Q: A lone tyrosine lies on a strand of the site in question, among helices and loops. The target is a DUF4440 domain-containing protein from Pseudomonadota, and the binder is a nanobody.

Target: MPANVKAKDKMADPSIETVLEQLAAREPIFHRREFGTSREALEAMTDEGFWEIGASGRVYGRDFVIDNLIERYRDPEPHDWPCHDFTISRLADGLYRLSYILEEPGRRTRRTTLWRNTPEGWKILFHQGTVIV

Starting nanobody: QLQLVESGGGLVQPGGSLRLSCEASGFTFSINIMGWYRQAPGKQRELVAFIESDGSTEYADSVKGRFTISRDNAKNTVYLQMNSLRPEDTAIYYCAKEPYDGAGSVGPGEVYWGKGTPVTVSS

Here is the predicted structure of the unmutated complex.
């Protein structure tokens, strides 16, 4: 028997290629103003339990990050945010890990993000960046 | 524009107390992580304590139980209460604004330092 595919009955995740395209368009997270800069928009794109590890190793929770972003967004972006070398893994239904390189003046970082696909749209669960030396 | 102004340093005897204050301006104080660092002659600048926006604190082992960091968001001020002072606490004490260096940061982030306030513990 060929494998049964229930492609049209769902809630099923899109193809990995489609997911990569959608998530790469959102990266680097919090620098893509087209996805919104208001508290409401930032809450819509973040999981309730969102947290991250900064370059220093310091841990930040969702409310802290949103408060800082609202202040930061009052100023224009200081430069472009080129990203490349995207990789993606599906970890579970609707759960993805994305990795990429972000270029900035004076440094390169490898970023890892975790994303959940929800009926309300994509929500980031976690971010960590590591400086490439 | 961004300013950190320390006060409260001075000369004190061992076992004494001092309270340092740091008045901040030019940024949204209430959402930022603030800290105190110190630098003794011939040594690297070291963390003494920091306080997060939610009031959570961290202390260097050498000052735990003797120093208390606190903040007053209405006055844009961070404090360091220093009790049971020892000669080893002699240093220039610096107020600091810690950078946000997560996903939404716009650069590598730098600690912004005040000018410092000297503390001398000597009999």
């Amino acid at each position: 028997m060929p494998a049964n595919v229930k492609a049209k009955d769902k809630m099923a995740d899109p193809s990995i290629e489609t997911v990569l395209e959608q998530l790469a368009a959102r990266e680097p997270i919090f620098h893509r103003r087209e996805f919104g800069t208001s508290r409401e928009a930032l809450e819509a794109m973040t999981d309730e339990g969102f947290w991250e590890i900064g370059a220093s190793g310091r841990v930040y929770g969702r409310d802290f990050v949103i408060d800082n972003l609202i202040e930061r967004y009052r100023d224009p972006e200081p430069h472009d945010w080129p990203c490349h070398d995207f990789t993606i893994s599906r970890l579970a239904d609707g759960l993805y890990r994305l990795s990429y390189i972000l270029e900035e003046p004076g440094r390169r970082t490898r970023r890892t993000t975790l994303w959940r696909n929800t009926p309300e749209g994509w929500k980031i669960l976690f971010h960590q960046g590591t400086v490439i030396v | 524009q961004l300013q950190l102004v320390e006060s409260g340093g001075g000369l004190v005897q061992p076992g004494g107390s001092l309270r340092l204050s740091c008045e901040a301006s030019g940024f949204t104080f209430s959402i930022n992580i603030m800290g105190w660092y110190r630098q003794a002659p011939g040594k690297q600048r070291e963390l003494v304590a920091f306080i997060e926006s939610d009031g959570s604190t961290e202390y260097a082992d050498s000052v735990k139980g003797r120093f208390t960091i606190s903040r007053d968001n209405a006055k844009n001020t961070v404090y360091l209460q220093m009790n049971s002072l020892r000669p080893e606490d002699t240093a220039i004490y610096y107020c600091a604004k810690e950078p946000y260096d997560g996903a939404g940061s716009v650069g590598p982030g730098e600690v912004y330092w005040g000018k410092g306030t000297p503390v001398t513990v000597s009999s």

How do they meet?

A: Mostly through the binder's CDR3, which hydrogen-bonds to that tyrosine, target Tyr60, while CDR1 rests against a helix. All structures and binding outcomes here come from a structure prediction model, with nothing measured. Numbering is sequential along each chain and follows no antibody scheme.

Q: The opening round is V106N, in CDR3. How does it fare?

A: It scores about level with the start, which remains the current lead. Asn106 lies against target Arg72, Pro78 and Trp81 just as valine does, suggesting that this spot accepts a small polar side chain.

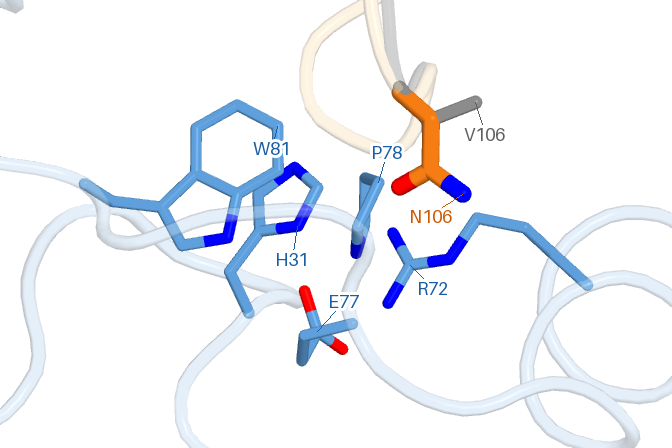
V106N near target Arg72, Pro78 and Trp81, with the old side chain gray, the new one orange and target residues blue. Each close-up shows one of several predicted models, with close polar atoms joined by dashes; only those that persist from model to model count as bonds in the text.

Q: What about S53I/V106L, in CDR2 and CDR3?

A: The pair is predicted to bind worse and is dropped. Ile53 settles against target Phe64, which serine only grazes, and Leu106 keeps valine's partners, but binder Tyr100 loses touch with target Val65. The added bulk may shift CDR3, though neither replacement can be blamed individually.

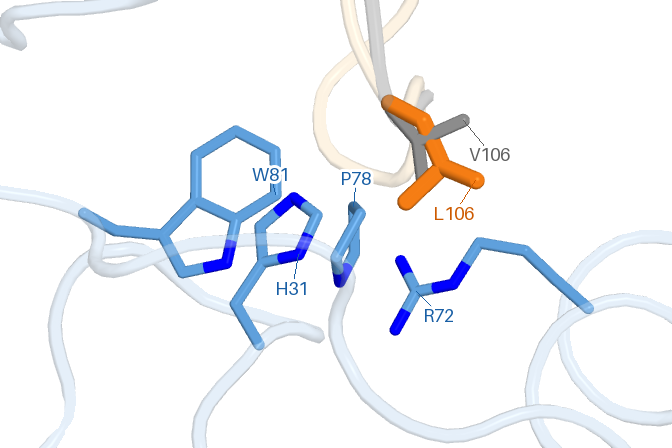
V106L beside target His31, Arg72, Pro78 and Trp81.

Q: And S53T alone?

A: It is expected to enhance affinity and becomes the current lead. Threonine adds a methyl group while retaining a hydroxyl, and it now rests on target Phe64. Binder Ile31 also gains a backbone hydrogen bond to target Asn68. A small addition may be enough to reach the ring without disturbing its surroundings.

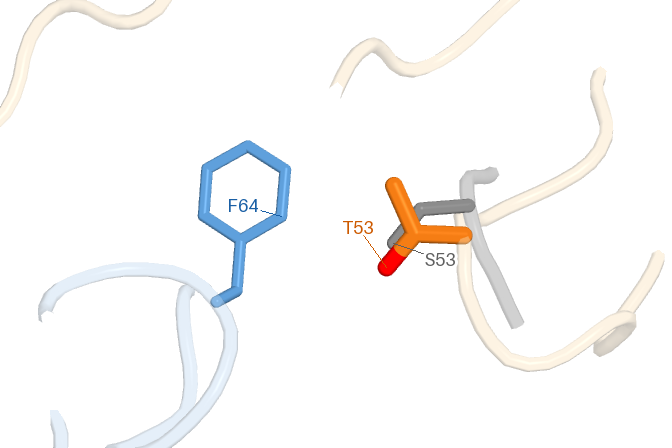
S53T next to target Phe64.

Q: What does I31V do in CDR1?

A: It scores below the current lead, so isoleucine stays. Valine keeps both the packing against target Asp67 and Glu71 and the backbone bond to Asn68, so the contacts leave the drop unexplained.

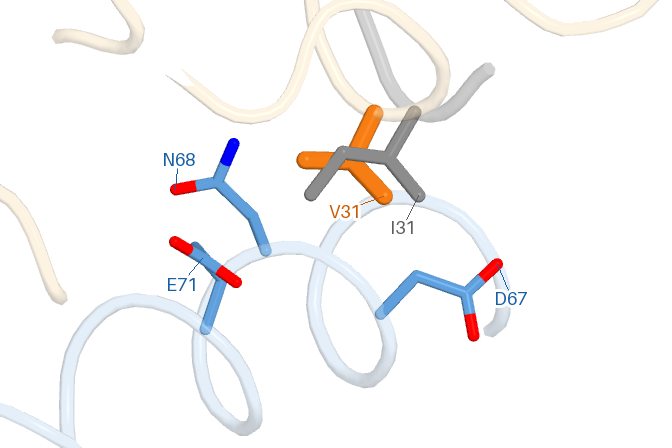
I31V with target Asp67, Asn68 and Glu71.

Q: How does G104L, in CDR3, turn out?

A: It is predicted to bind far worse. Glycine's backbone hydrogen bond to target Arg72 gives way to leucine packing against Phe30, His31, Leu69 and Arg72. Binder Ala103 and Ser105 find new hydrogen bonds, but Ala103 loses its bond to target His31, and binder Val106 leaves target Pro78. The loop apparently rearranges to fit the leucine, at a cost the new contacts do not repay.

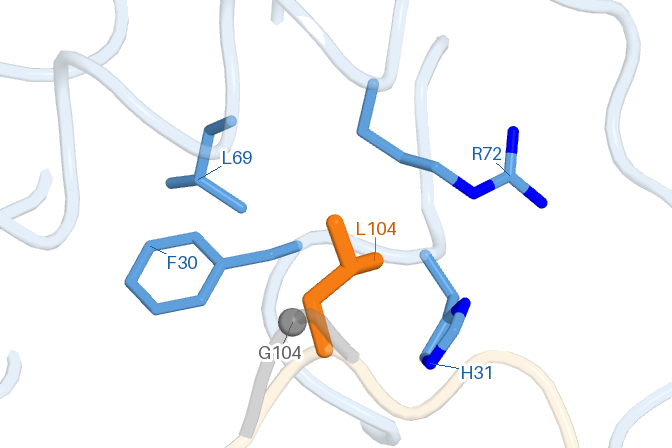
G104L among target Phe30, His31, Leu69 and Arg72.

Q: And P99S, earlier in that loop?

A: By the score it is far inferior. Pro99 makes a backbone hydrogen bond to target Tyr60, whereas serine hardly reaches that residue. Proline restricts backbone motion, so it plausibly holds the loop in the shape this bond needs.

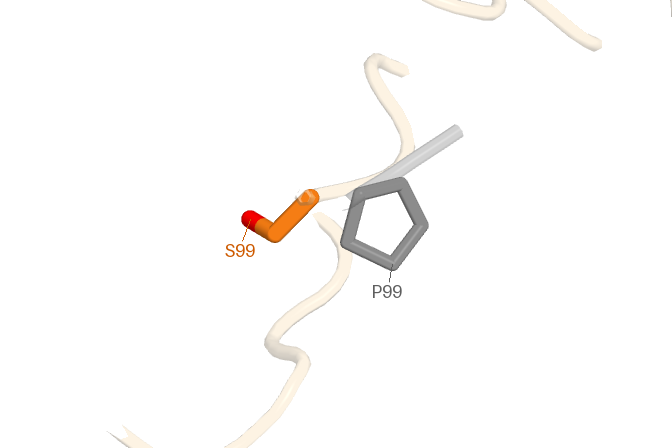
P99S, with no target residue close enough to be drawn.

Q: What comes of Y100F/D101V?

A: It is expected to reduce affinity sharply. In the current lead, Tyr100 hydrogen-bonds to target Glu52, and Asp101 to target Ala55, Ser56 and Tyr60. The replacements strip both side chains of their polar groups, and the binder can no longer be placed reliably. Lost hydrogen bonding is a likely cause, but each replacement's share is unknown.

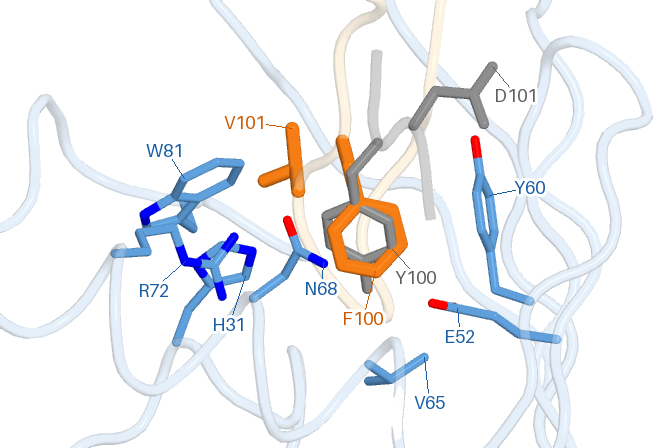
Y100F/D101V with target residues including Glu52, Tyr60 and Asn68.

Q: How about the next pair along, G102F/A103L?

A: This scores far below the current lead. Gly102 skims target Glu52, Gly54, Tyr60 and His127, while Ala103 nestles against target Phe30 and His127 and bonds through its backbone to His31 and Glu52. The variant has no trustworthy arrangement on the target, perhaps because this stretch lacks room for the larger pair.

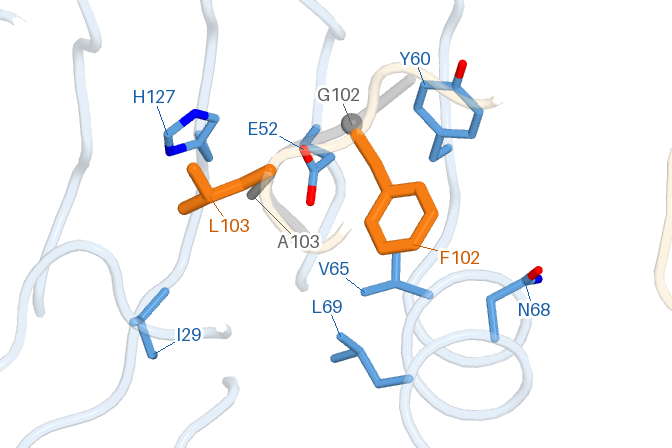
G102F/A103L with target residues including Glu52, Tyr60 and His127.

Q: Back in CDR1, what does I31S give?

A: A design predicted to bind far worse. Isoleucine's packing against target Asp67 and Glu71 disappears, as does its backbone bond to Asn68, and serine merely brushes the helix. Taken with the valine result, this suggests that the position benefits from isoleucine's full nonpolar reach.

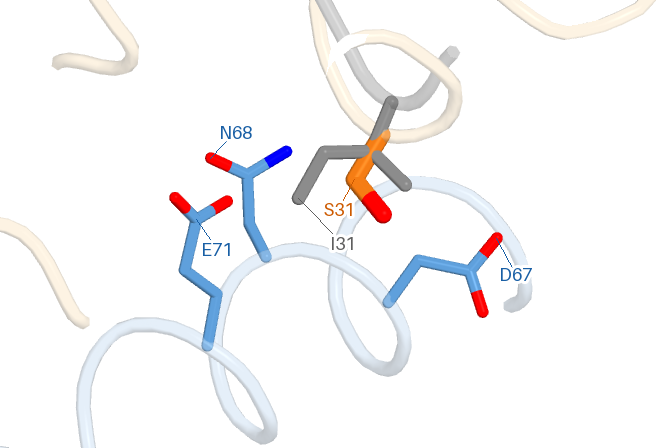
I31S beside target Asp67, Asn68 and Glu71.

Q: What happens with D54K, in CDR2?

A: It is superior by the score and joins S53T in the current lead. Neither aspartate nor lysine has a lasting contact with the target. The charge reversal might act at a distance or within the binder, but that is conjecture.

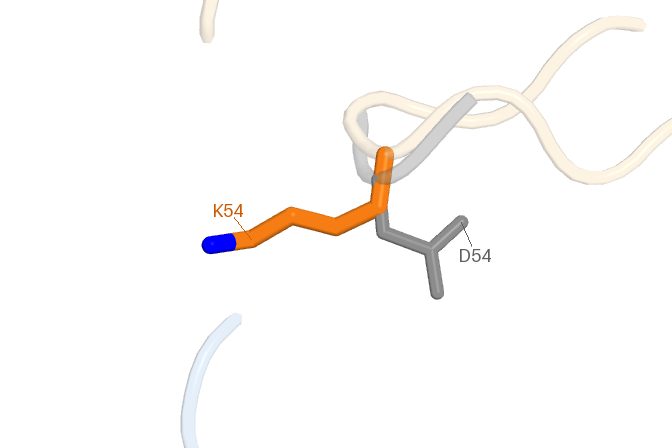
D54K, with no target residue near enough to be shown.

Q: Does V106N behave differently on this background?

A: Predicted affinity is again essentially unchanged, and the replacement is not adopted in this round. Asn106 keeps target Arg72 and Pro78 but loses Trp81, and binder Gly107 loses a backbone bond to target Arg107. Those contacts seem to matter little here.

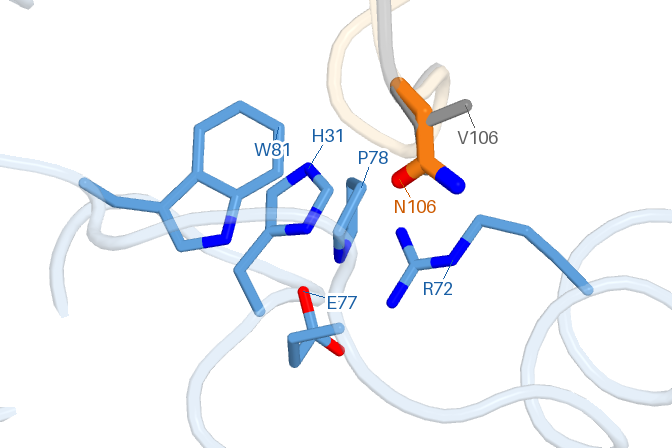
V106N near target Arg72, Pro78 and Trp81.

Q: And with a CDR1 replacement added, as N32T/V106N?

A: Together they are predicted to bind better, and both enter the current lead. Asn106 touches target Arg72, Pro78 and Trp81, while binder Gly107 again loses its bond. Since V106N alone is neutral, Thr32 appears to matter, by itself or in combination. Position 32 has no persistent target contact before or after, so the mechanism is unclear.

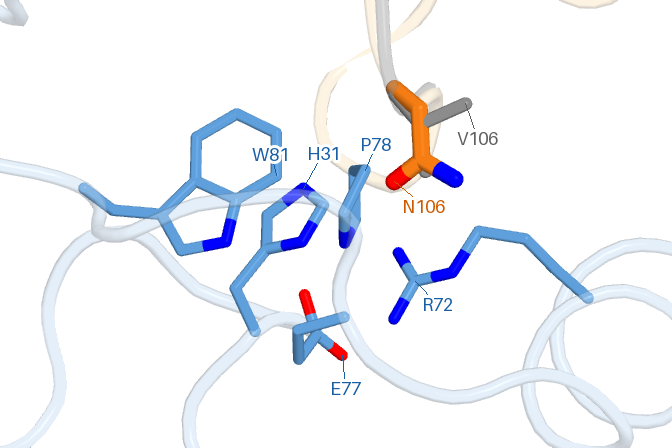
The V106N part of N32T/V106N, with target Arg72, Pro78 and Trp81.

Q: Where does Y100F/G104A land?

A: It scores below the current lead. Phe100 preserves the ring's contacts with target Tyr60, Phe64, Val65 and Asn68, but has no hydroxyl to offer Glu52. Ala104 keeps the backbone bond to target Arg72 and adds contact with Phe30 and Leu69, while binder Pro99 loses its bond to target Tyr60. The missing hydroxyl, the extra methyl or both could be responsible.

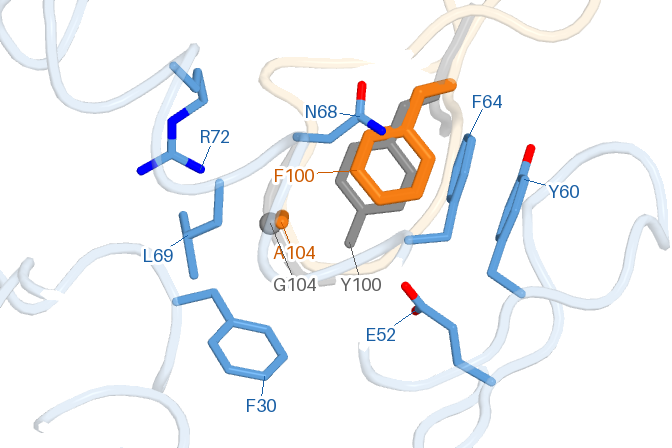
Y100F/G104A with target residues including Phe30, Glu52, Tyr60 and Arg72.

Q: What about G104L/N106V?

A: It is expected to reduce affinity. Leu104 again trades the backbone bond to target Arg72 for packing, and Val106 keeps only Trp81 of asparagine's target partners. Binder Ser105 loses its bond to target His31, and binder Pro108 leaves target Arg107. This fits the earlier hint that leucine displaces the loop, although two residues change here.

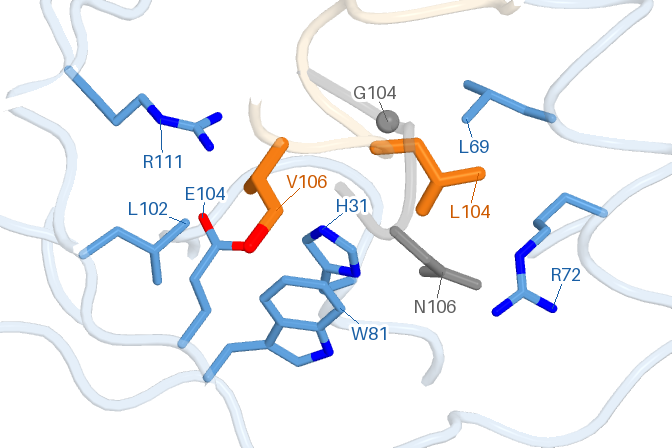
G104L/N106V near target His31, Leu69, Arg72 and Trp81, with the old binder laid onto the new pose.

Q: How does I33D fare in CDR1?

A: It is inferior by the score. Ile33 leans on target Tyr60 and Phe64, and aspartate scarcely meets either. A short, charged side chain is probably a poor match for those aromatic rings, and a new hydrogen bond from binder Asn106 to target Arg72 does not compensate.

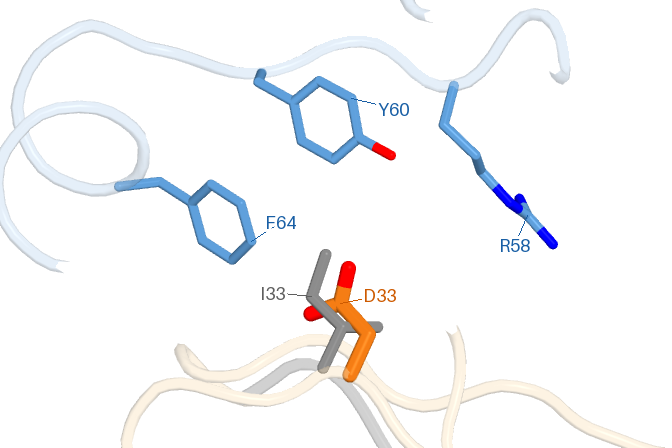
I33D beside target Arg58, Tyr60 and Phe64.

Q: And I33Y?

A: It is predicted to bind about equally well, so isoleucine stays. Tyrosine covers the same target rings, Tyr60 and Phe64, suggesting that either an aliphatic or an aromatic surface will serve.

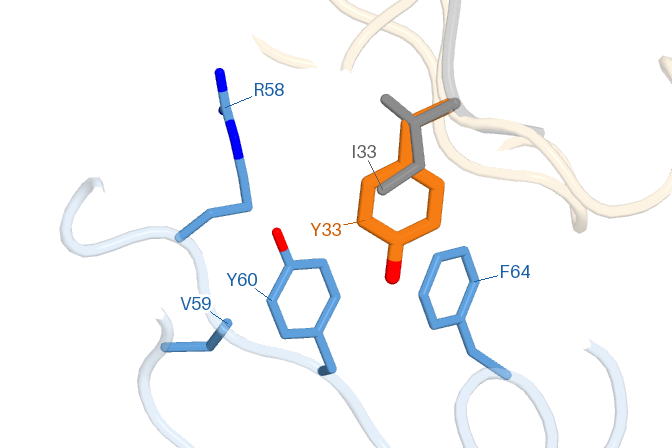
I33Y beside target Arg58, Val59, Tyr60 and Phe64.

Q: What does G102A/P108D do in CDR3?

A: It scores far below the current lead. Ala102 presses on target Glu52 and Tyr60, which glycine only skims, and gains a backbone bond to Arg111. Asp108 gives up proline's contact with target Arg107 and forms no salt bridge in return. Backbone bonds from binder Ala103 to target Glu52 and from binder Ser105 to target His31 also vanish. Either replacement could be distorting the loop.

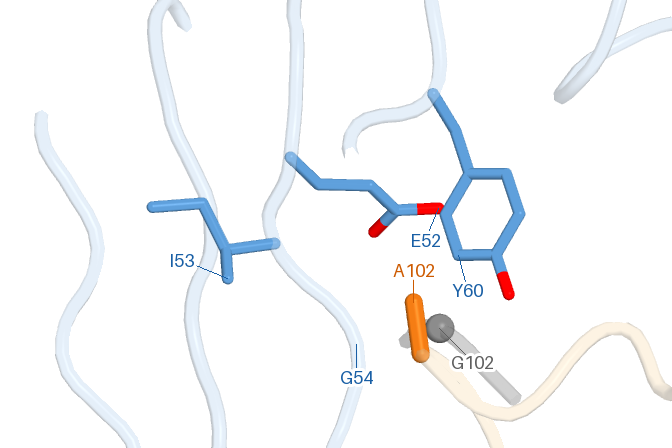
G102A with target Glu52, Ile53, Gly54 and Tyr60.

Q: And T28Y/G102I, in CDR1 and CDR3?

A: That pair is expected to reduce affinity greatly. It removes the threonine that hydrogen-bonds to target Glu71 and puts a branched side chain where glycine lies close to the target's strands. No dependable placement emerges, so crowding is only a possible explanation, and the two effects cannot be separated.

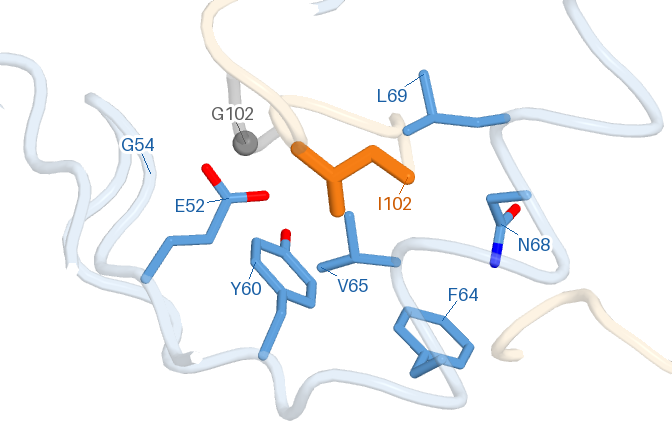
G102I with target residues including Glu52, Gly54 and Tyr60.

Q: Which design is best overall?

A: The one carrying N32T/S53T/D54K/V106N. It is predicted to bind far better than the start, and its interface is modelled with confidence.

Its sequence: QLQLVESGGGLVQPGGSLRLSCEASGFTFSITIMGWYRQAPGKQRELVAFIETKGSTEYADSVKGRFTISRDNAKNTVYLQMNSLRPEDTAIYYCAKEPYDGAGSNGPGEVYWGKGTPVTVSS

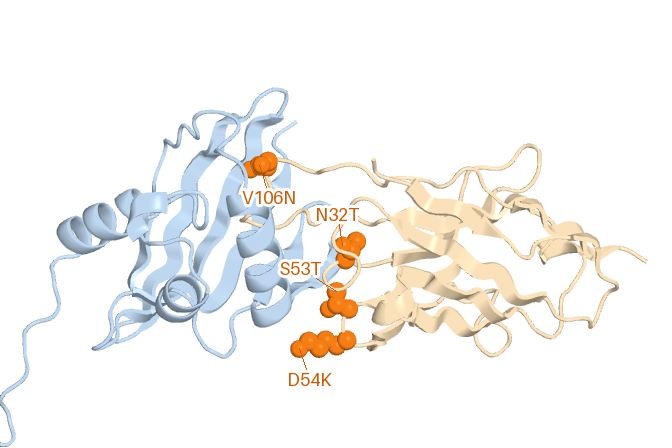
The whole final complex, with the target pale blue, the binder pale orange and side chains that differ from the start as orange spheres.

Q: What does this target want from a binder?

A: The predictions favor an intact CDR3 core. That means Glu98 for a salt bridge to target Arg58, a rigid Pro99 beside target Tyr60, Tyr100 with its ring on the helix and its hydroxyl at target Glu52, and Asp101 for hydrogen bonds around target Ala55 and Ser56. They also favor the small binder residues Gly102, Ala103 and Gly104, presumably because these let the backbone approach the target. Within this core, only positions 99 and 104 are tested singly.

Around it, the predictions prefer isoleucine at binder position 31, isoleucine or tyrosine at 33, and threonine at 53 against target Phe64. Binder Thr28 and Pro108 keep their contacts in the best design, position 106 takes valine or asparagine, and Thr32 and Lys54 are favored without steady target contact. They disfavor shortening Ile31, putting aspartate at 33, stripping the polar groups from 100 and 101 together, and adding bulk at 102 to 104, even when it creates new contacts.